Our target was 8-oxo-dGTP diphosphatase from Pseudomonadota, and our binder was an 83-residue miniprotein. Every structure and binding outcome described here was computed rather than measured.

The target sequence: MRFRKEIQALPRPDHLIREPAMKVIAVVAGVIEDDRGQVLIARRHADSHAGGFWEFPGGKLEPGESAEQALRRELQEELGIEIHGVEPVASFSHRYPDRVIRLQAFRVLDYSGEVRACEGQPLQWVAVDALNTVGLLPADAPVVDALSRSADRISRSR

The starting binder: MRRRRLGRYDIPPDPEMDRIMAPFLFEYERVVATGDARRLLAYADFLESFAEEYLEGEDDLAFYYDLASYLIQNLRRIAAALQ

Co-folded model of the target and the binder:
Amino acid sequence: MRFRKEIQALPRPDHLIREPAMKVIAVVAGVIEDDRGQVLIARRHADSHAGGFWEFPGGKLEPGESAEQALRRELQEELGIEIHGVEPVASFSHRYPDRVIRLQAFRVLDYSGEVRACEGQPLQWVAVDALNTVGLLPADAPVVDALSRSADRISRSR
Amino acid sequence: MRRRRLGRYDIPPDPEMDRIMAPFLFEYERVVATGDARRLLAYADFLESFAEEYLEGEDDLAFYYDLASYLIQNLRRIAAALQ
Repeated sequence: MRFRKEIQALPRPDHLIREPAMKVIAVVAGVIEDDRGQVLIARRHADSHAGGFWEFPGGKLEPGESAEQALRRELQEELGIEIHGVEPVASFSHRYPDRVIRLQAFRVLDYSGEVRACEGQPLQWVAVDALNTVGLLPADAPVVDALSRSADRISRSR
Repeated sequence: MRRRRLGRYDIPPDPEMDRIMAPFLFEYERVVATGDARRLLAYADFLESFAEEYLEGEDDLAFYYDLASYLIQNLRRIAAALQ
């Protein structure tokens, strides 16, 4: 096994001088609950990056889309449902050296149609307190934290 | 590369690292299913050693360091809950 210092290349000419352009990737995620308060997660395709990890259904915003428009499109494409109203759950940033993932998560208040794997992806209904037992993408982890604290938001209405 | 499989974070695929990480995720799921706190903690220590040796401090591996770190964190939380 090589030491990390030995793995790093010697200084190269000017193309080793990286000044990262910080990309901002806007992403939406949908929290879809069943009657028992379980939430829906989808498994990433094995041939994609981080294949086999789980994520909340959703995706990138397209140019000109609002977050809700993007979520509606993504959930129709992935699950075959039409959503009717959303409520913000969390908005947060997850940082990598060359980009920031800005994720907006929404609770889906109602939907029509039956949830199905329109892209052939495995789907799973998971209790909120069991979400840490699956391998979620790290950028989705704060959604779990927000859901775990959702009782505080609901209890504020007293 | 297909539109959906490139991922919603627009992170370039690294097939070699994805191939390396897939067995780690499989073992994670298997170890969690045991419900055995000692096995969870041992696996967390293994992943931590791997991440520190091969992934930490490498900008082009930051996504994979982040994946490993999250699995380690979950293993330790689950193990603590089993005590």

Let's begin with how the binder sat. Its opening loop lay across the target's strands, with R8 forming salt bridges to target E55 and D140, and D10 to target K60. Helix 1 ran past target R43, F53 and T133, while helix 3 covered target H49, Y96 and P138. Each trial mutated the best binder so far, which we'll call the incumbent, and was compared with it.

## Trial 1: D10→W and F63→W

Modeling suggested that, with D10→W and F63→W, the binder lost much of its affinity. D10 had paired with target K60, and F63 had rested against target H49, A50 and Y96. Tryptophan removed a charge and added bulk, but the variant could not be placed reliably, and neither mutation could be blamed alone.

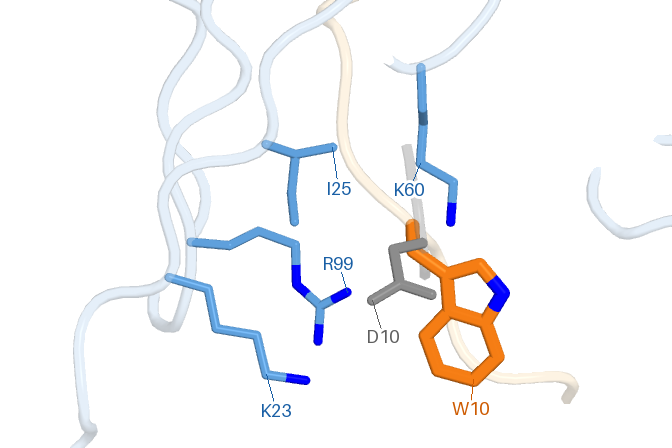
D10→W laid onto the earlier pose near target K23, I25, K60 and R99, with the old side chain gray, the new one orange and target residues blue. Here and below, any dashes link polar atoms that lie close in one sampled model; a bond that most other predictions lack is treated as absent in the text.

## Trial 2: Y9→F and D59→P

Swapping in Y9→F and D59→P gave a stronger predicted binder, the new incumbent. Position 9 gave up its hydrogen bond to target D140, stayed against target I101, L137 and A139, and gained a backbone hydrogen bond to target R99. P59 only grazed target P97, where D59 had packed. Phenylalanine may have suited its greasy surroundings, or proline may have stiffened its loop; the trial could not separate them.

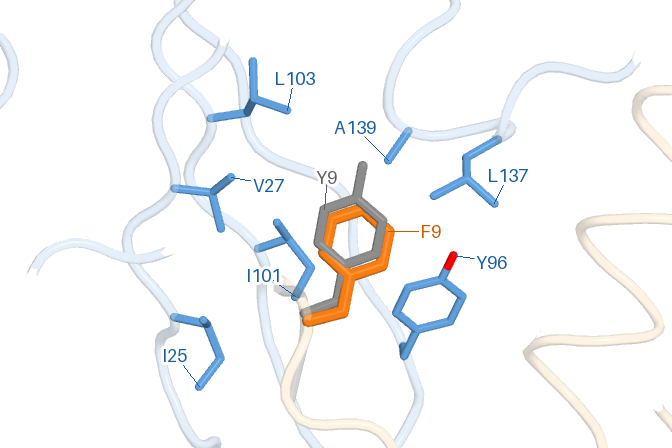
Y9→F among target V27, I101, L137 and A139.

## Trial 3: Y28→F

With Y28→F, predicted binding improved, and the mutation was kept. Without its hydroxyl, this helix 1 ring lost a hydrogen bond to the backbone of target N132, but lay against target T133 as well as V134. Snug packing apparently mattered more than that bond.

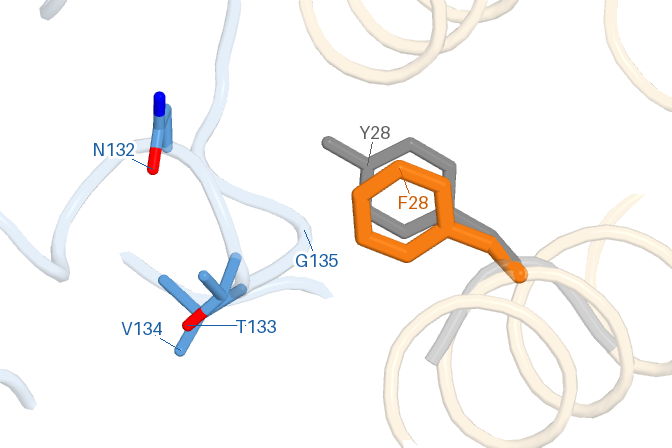
Y28→F beside target N132, T133, V134 and G135.

## Trial 4: D60→Y and D66→V

When D60→Y and D66→V were introduced, the computed verdict was severe impairment. D60, in a loop, had lacked a steady partner, whereas D66 on helix 3 had hydrogen-bonded to target H94 and touched target Y96 and P138. Valine's side chain cannot make that bond, a plausible cause, although the mutations came together and yielded no dependable pose.

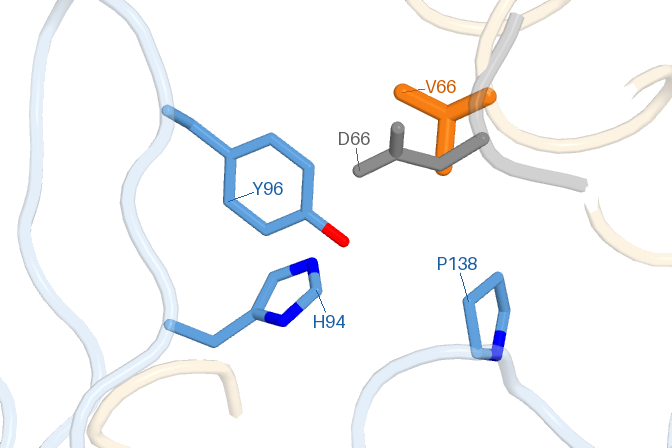
D66→V laid onto the earlier pose near target H94, Y96 and P138.

## Trial 5: I11→F

I11→F was predicted to lower affinity sharply. The loop isoleucine had nestled against target H49 and R99, and its replacement left no convincing placement for the binder. Perhaps a rigid aromatic ring needed more room than this site offered.

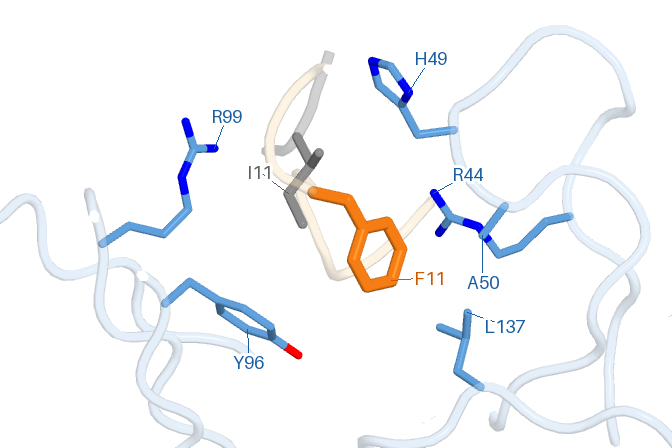
I11→F near target H49, A50, Y96 and R99.

## Trial 6: D10→W and I20→L

Our calculations indicated that D10→W with I20→L strongly disfavored complex formation. In the incumbent, D10 formed salt bridges with target K23 and K60, while I20 on helix 1 had no lasting contact. The variant's position was uncertain. Both variants carrying W10 fared badly, suggesting that these lysines favored an acidic partner, though neither isolated it.

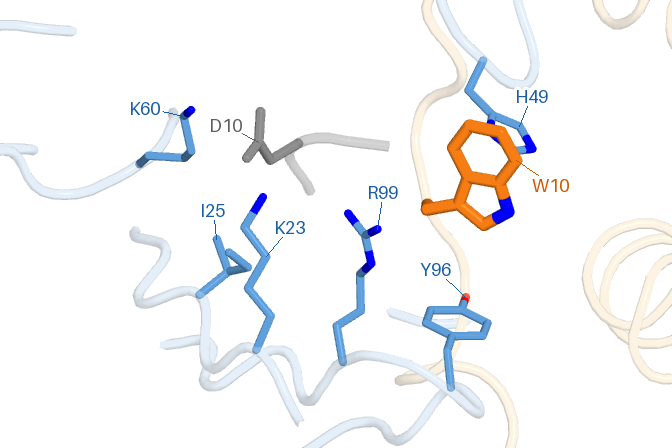
D10→W laid onto the earlier pose near target K23, I25, K60 and R99.

## Trial 7: D18→G and L25→F

Modeling suggested that D18→G with L25→F cost the binder a great deal of affinity. D18 had touched target H49 and hydrogen-bonded to the backbone of target A50; L25 had leaned on target G52 and F53. No trustworthy pose emerged. Glycine could have loosened helix 1, phenylalanine could have crowded the target, or both.

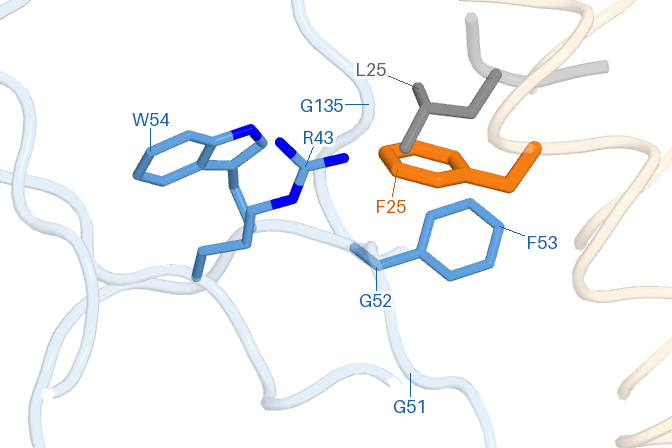
L25→F near target R43, G52, F53 and G135.

## Trial 8: A22→L

Swapping in A22→L strengthened predicted binding, and this variant became the incumbent. Alanine had made no consistent contact, but leucine reached from helix 1 to target G52. Glycine leaves its backbone exposed, and the longer side chain probably helped by covering it.

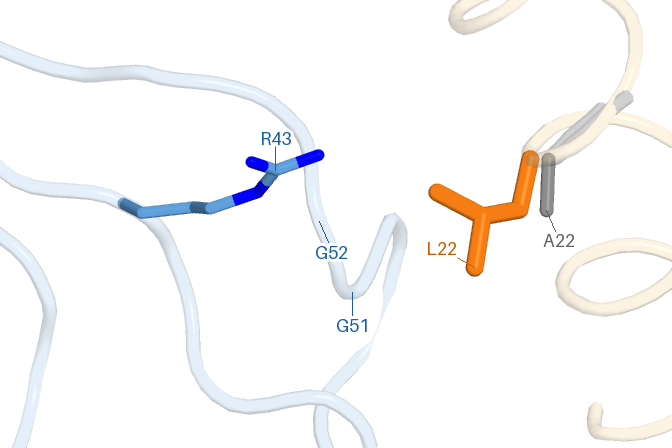
A22→L beside target R43, G51 and G52.

## Trial 9: R5→L and E58→I

With R5→L and E58→I, predicted binding worsened greatly. In the incumbent, R5 had no steady partner and E58 merely brushed target K5. Making these charged loop residues hydrophobic left the binder without a reliable pose, a result the contacts did not explain.

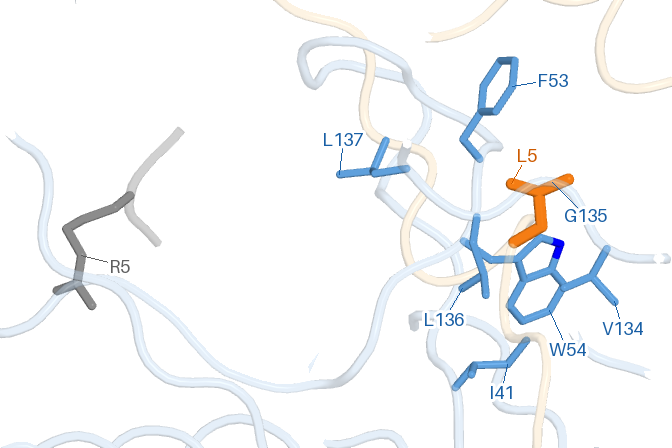
R5→L laid onto the earlier pose, with target F53, W54, L136 and L137.

## Trial 10: Y64→R

When Y64→R was introduced, the modeled verdict was a large loss of binding. The helix 3 tyrosine had both packed against and hydrogen-bonded to target H49, which arginine scarcely reached. Neighboring F63 also lost that histidine. Despite new contacts elsewhere, a flexible, charged chain seemed a poor substitute for the ring.

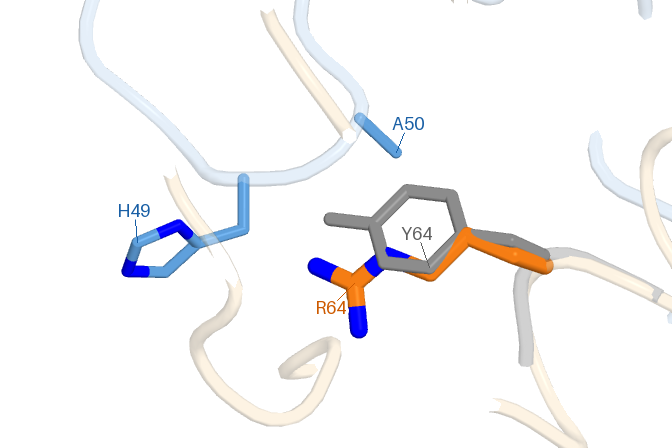
Y64→R beside target H49 and A50.

## Trial 11: L25→H

L25→H was predicted to lower affinity. Leucine had touched only target F53 in the incumbent. Histidine added packing and hydrogen bonds, reaching target R43 and the backbone of target G52, V134 and G135, while binder L22 and L67 lost some packing. Those new bonds may not have repaid the cost of stripping water from a polar ring and fitting it into a tight space.

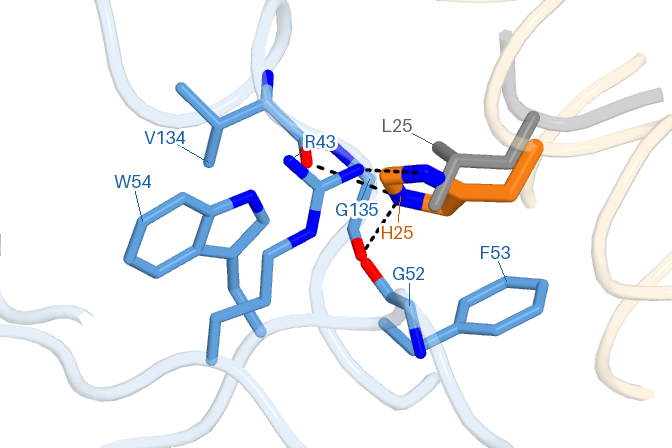
L25→H among target R43, G52, F53, V134 and G135.

## Trial 12: L25→A

Our calculations indicated that L25→A favored complex formation, and it was carried forward. Alanine fitted against target G52 and F53. Around it the interface adjusted: L22 shifted from target G52 to A46, I11 traded target R99 for Y96, and P13 met target H49. A small side chain may have let helix 1 settle better, consistent with the poorer results for histidine and for the pair containing phenylalanine.

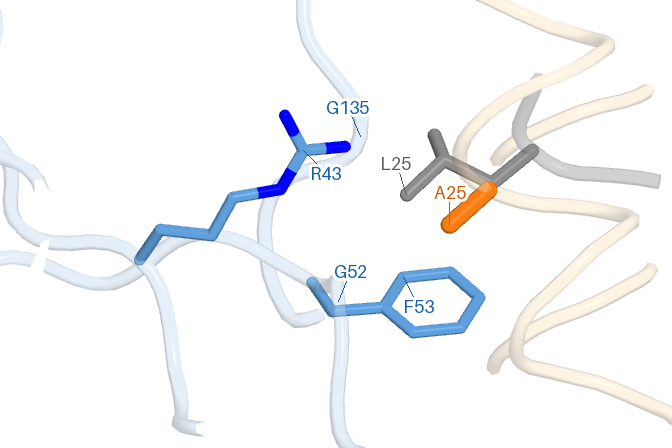
L25→A near target R43, G52, F53 and G135.

## Trial 13: R8→N and A62→L

Modeling suggested that the binder lost affinity with R8→N and A62→L. R8 had formed salt bridges with target E55 and D140 and hydrogen-bonded to the backbone of target F56; the shorter, neutral asparagine just skimmed target R44. On helix 3, position 62 moved from target P97 to Y96, and D66 lost its bond to target H94. The missing charge was a likely contributor, though not tested alone.

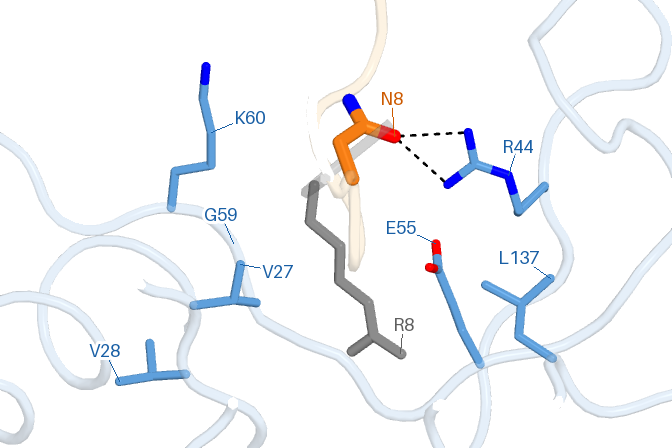
R8→N near target V27, R44, E55 and G59.

## Trial 14: E29→D

Swapping in E29→D left a weaker predicted binder. Both acids formed a salt bridge from helix 1 to target R43, but only glutamate also hydrogen-bonded to target W54. Aspartate, one methylene shorter, apparently supplied the charge without the reach.

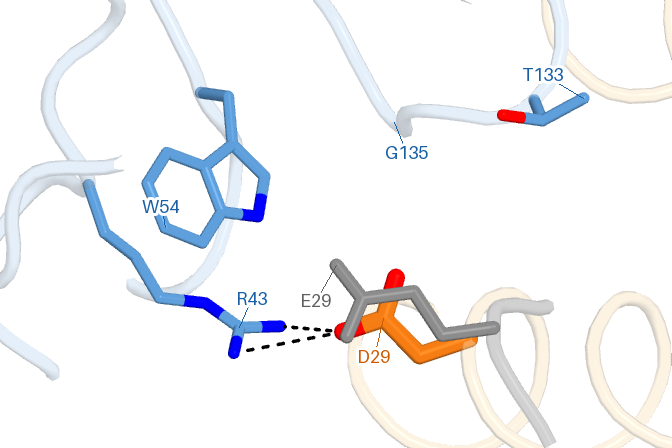
E29→D beside target R43 and W54.

## Trial 15: F63→Q

With F63→Q, predicted binding became far worse. Glutamine stayed against target H49 and Y96 and even hydrogen-bonded to the histidine, but lost phenylalanine's contact with target A50. This helix 3 site seemed to favor a nonpolar ring, perhaps of just this size, since the earlier pair containing W63 also fared badly.

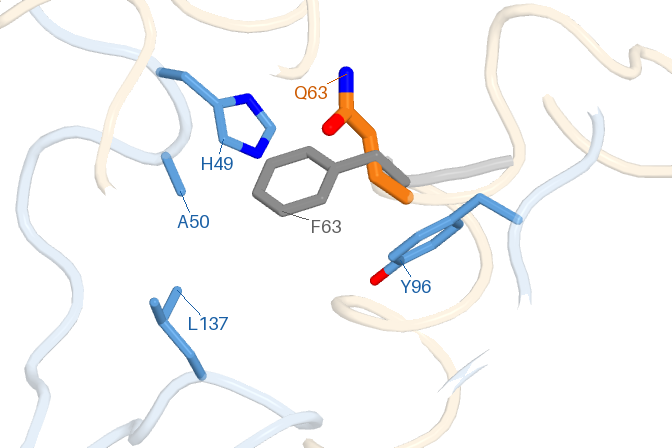
F63→Q among target H49, A50, Y96 and L137.

## What this target wants

The best design came from trial 12 and carried Y9→F, A22→L, L25→A, Y28→F and D59→P. It ranked far above the start, with a confidently predicted interface.

Its sequence: MRRRRLGRFDIPPDPEMDRIMLPFAFEFERVVATGDARRLLAYADFLESFAEEYLEGEPDLAFYYDLASYLIQNLRRIAAALQ

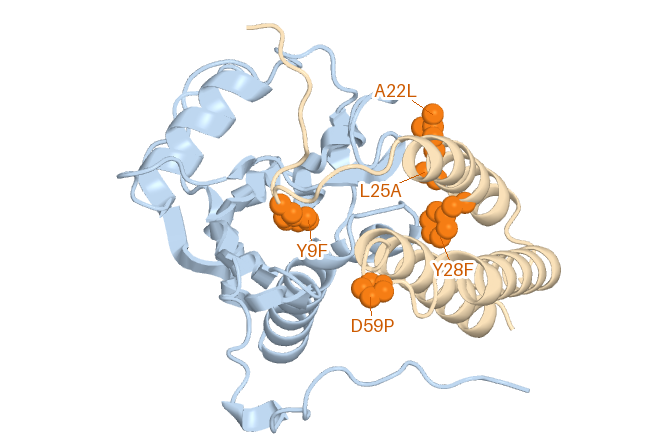
The final complex, with the target pale blue, the binder pale orange and side chains that differ from the start as orange spheres.

So what did the predictions favor? In the binder's opening loop, they favored complementary charges around a hydrophobic ring: R8 for target E55 and D140, D10 for target K23 and K60, and F9 between them, with isoleucine at 11.

On helix 1, they favored carefully matched sizes: leucine at 22, a small alanine at 25 against target G52 and F53, phenylalanine at 28, and a glutamate at 29 long enough to reach target R43 and W54. On helix 3, they favored aromatic F63 and Y64 around target H49, and probably a hydrogen-bonding D66 facing target H94.

The predictions argued against rings at 11 or 25, a shorter acid at 29, and flexible polar replacements at 63 or 64. More tentatively, since those mutations came in pairs, they argued against removing the charges at 8, 10 and 66. Throughout, a good fit seemed to count for more than an extra hydrogen bond.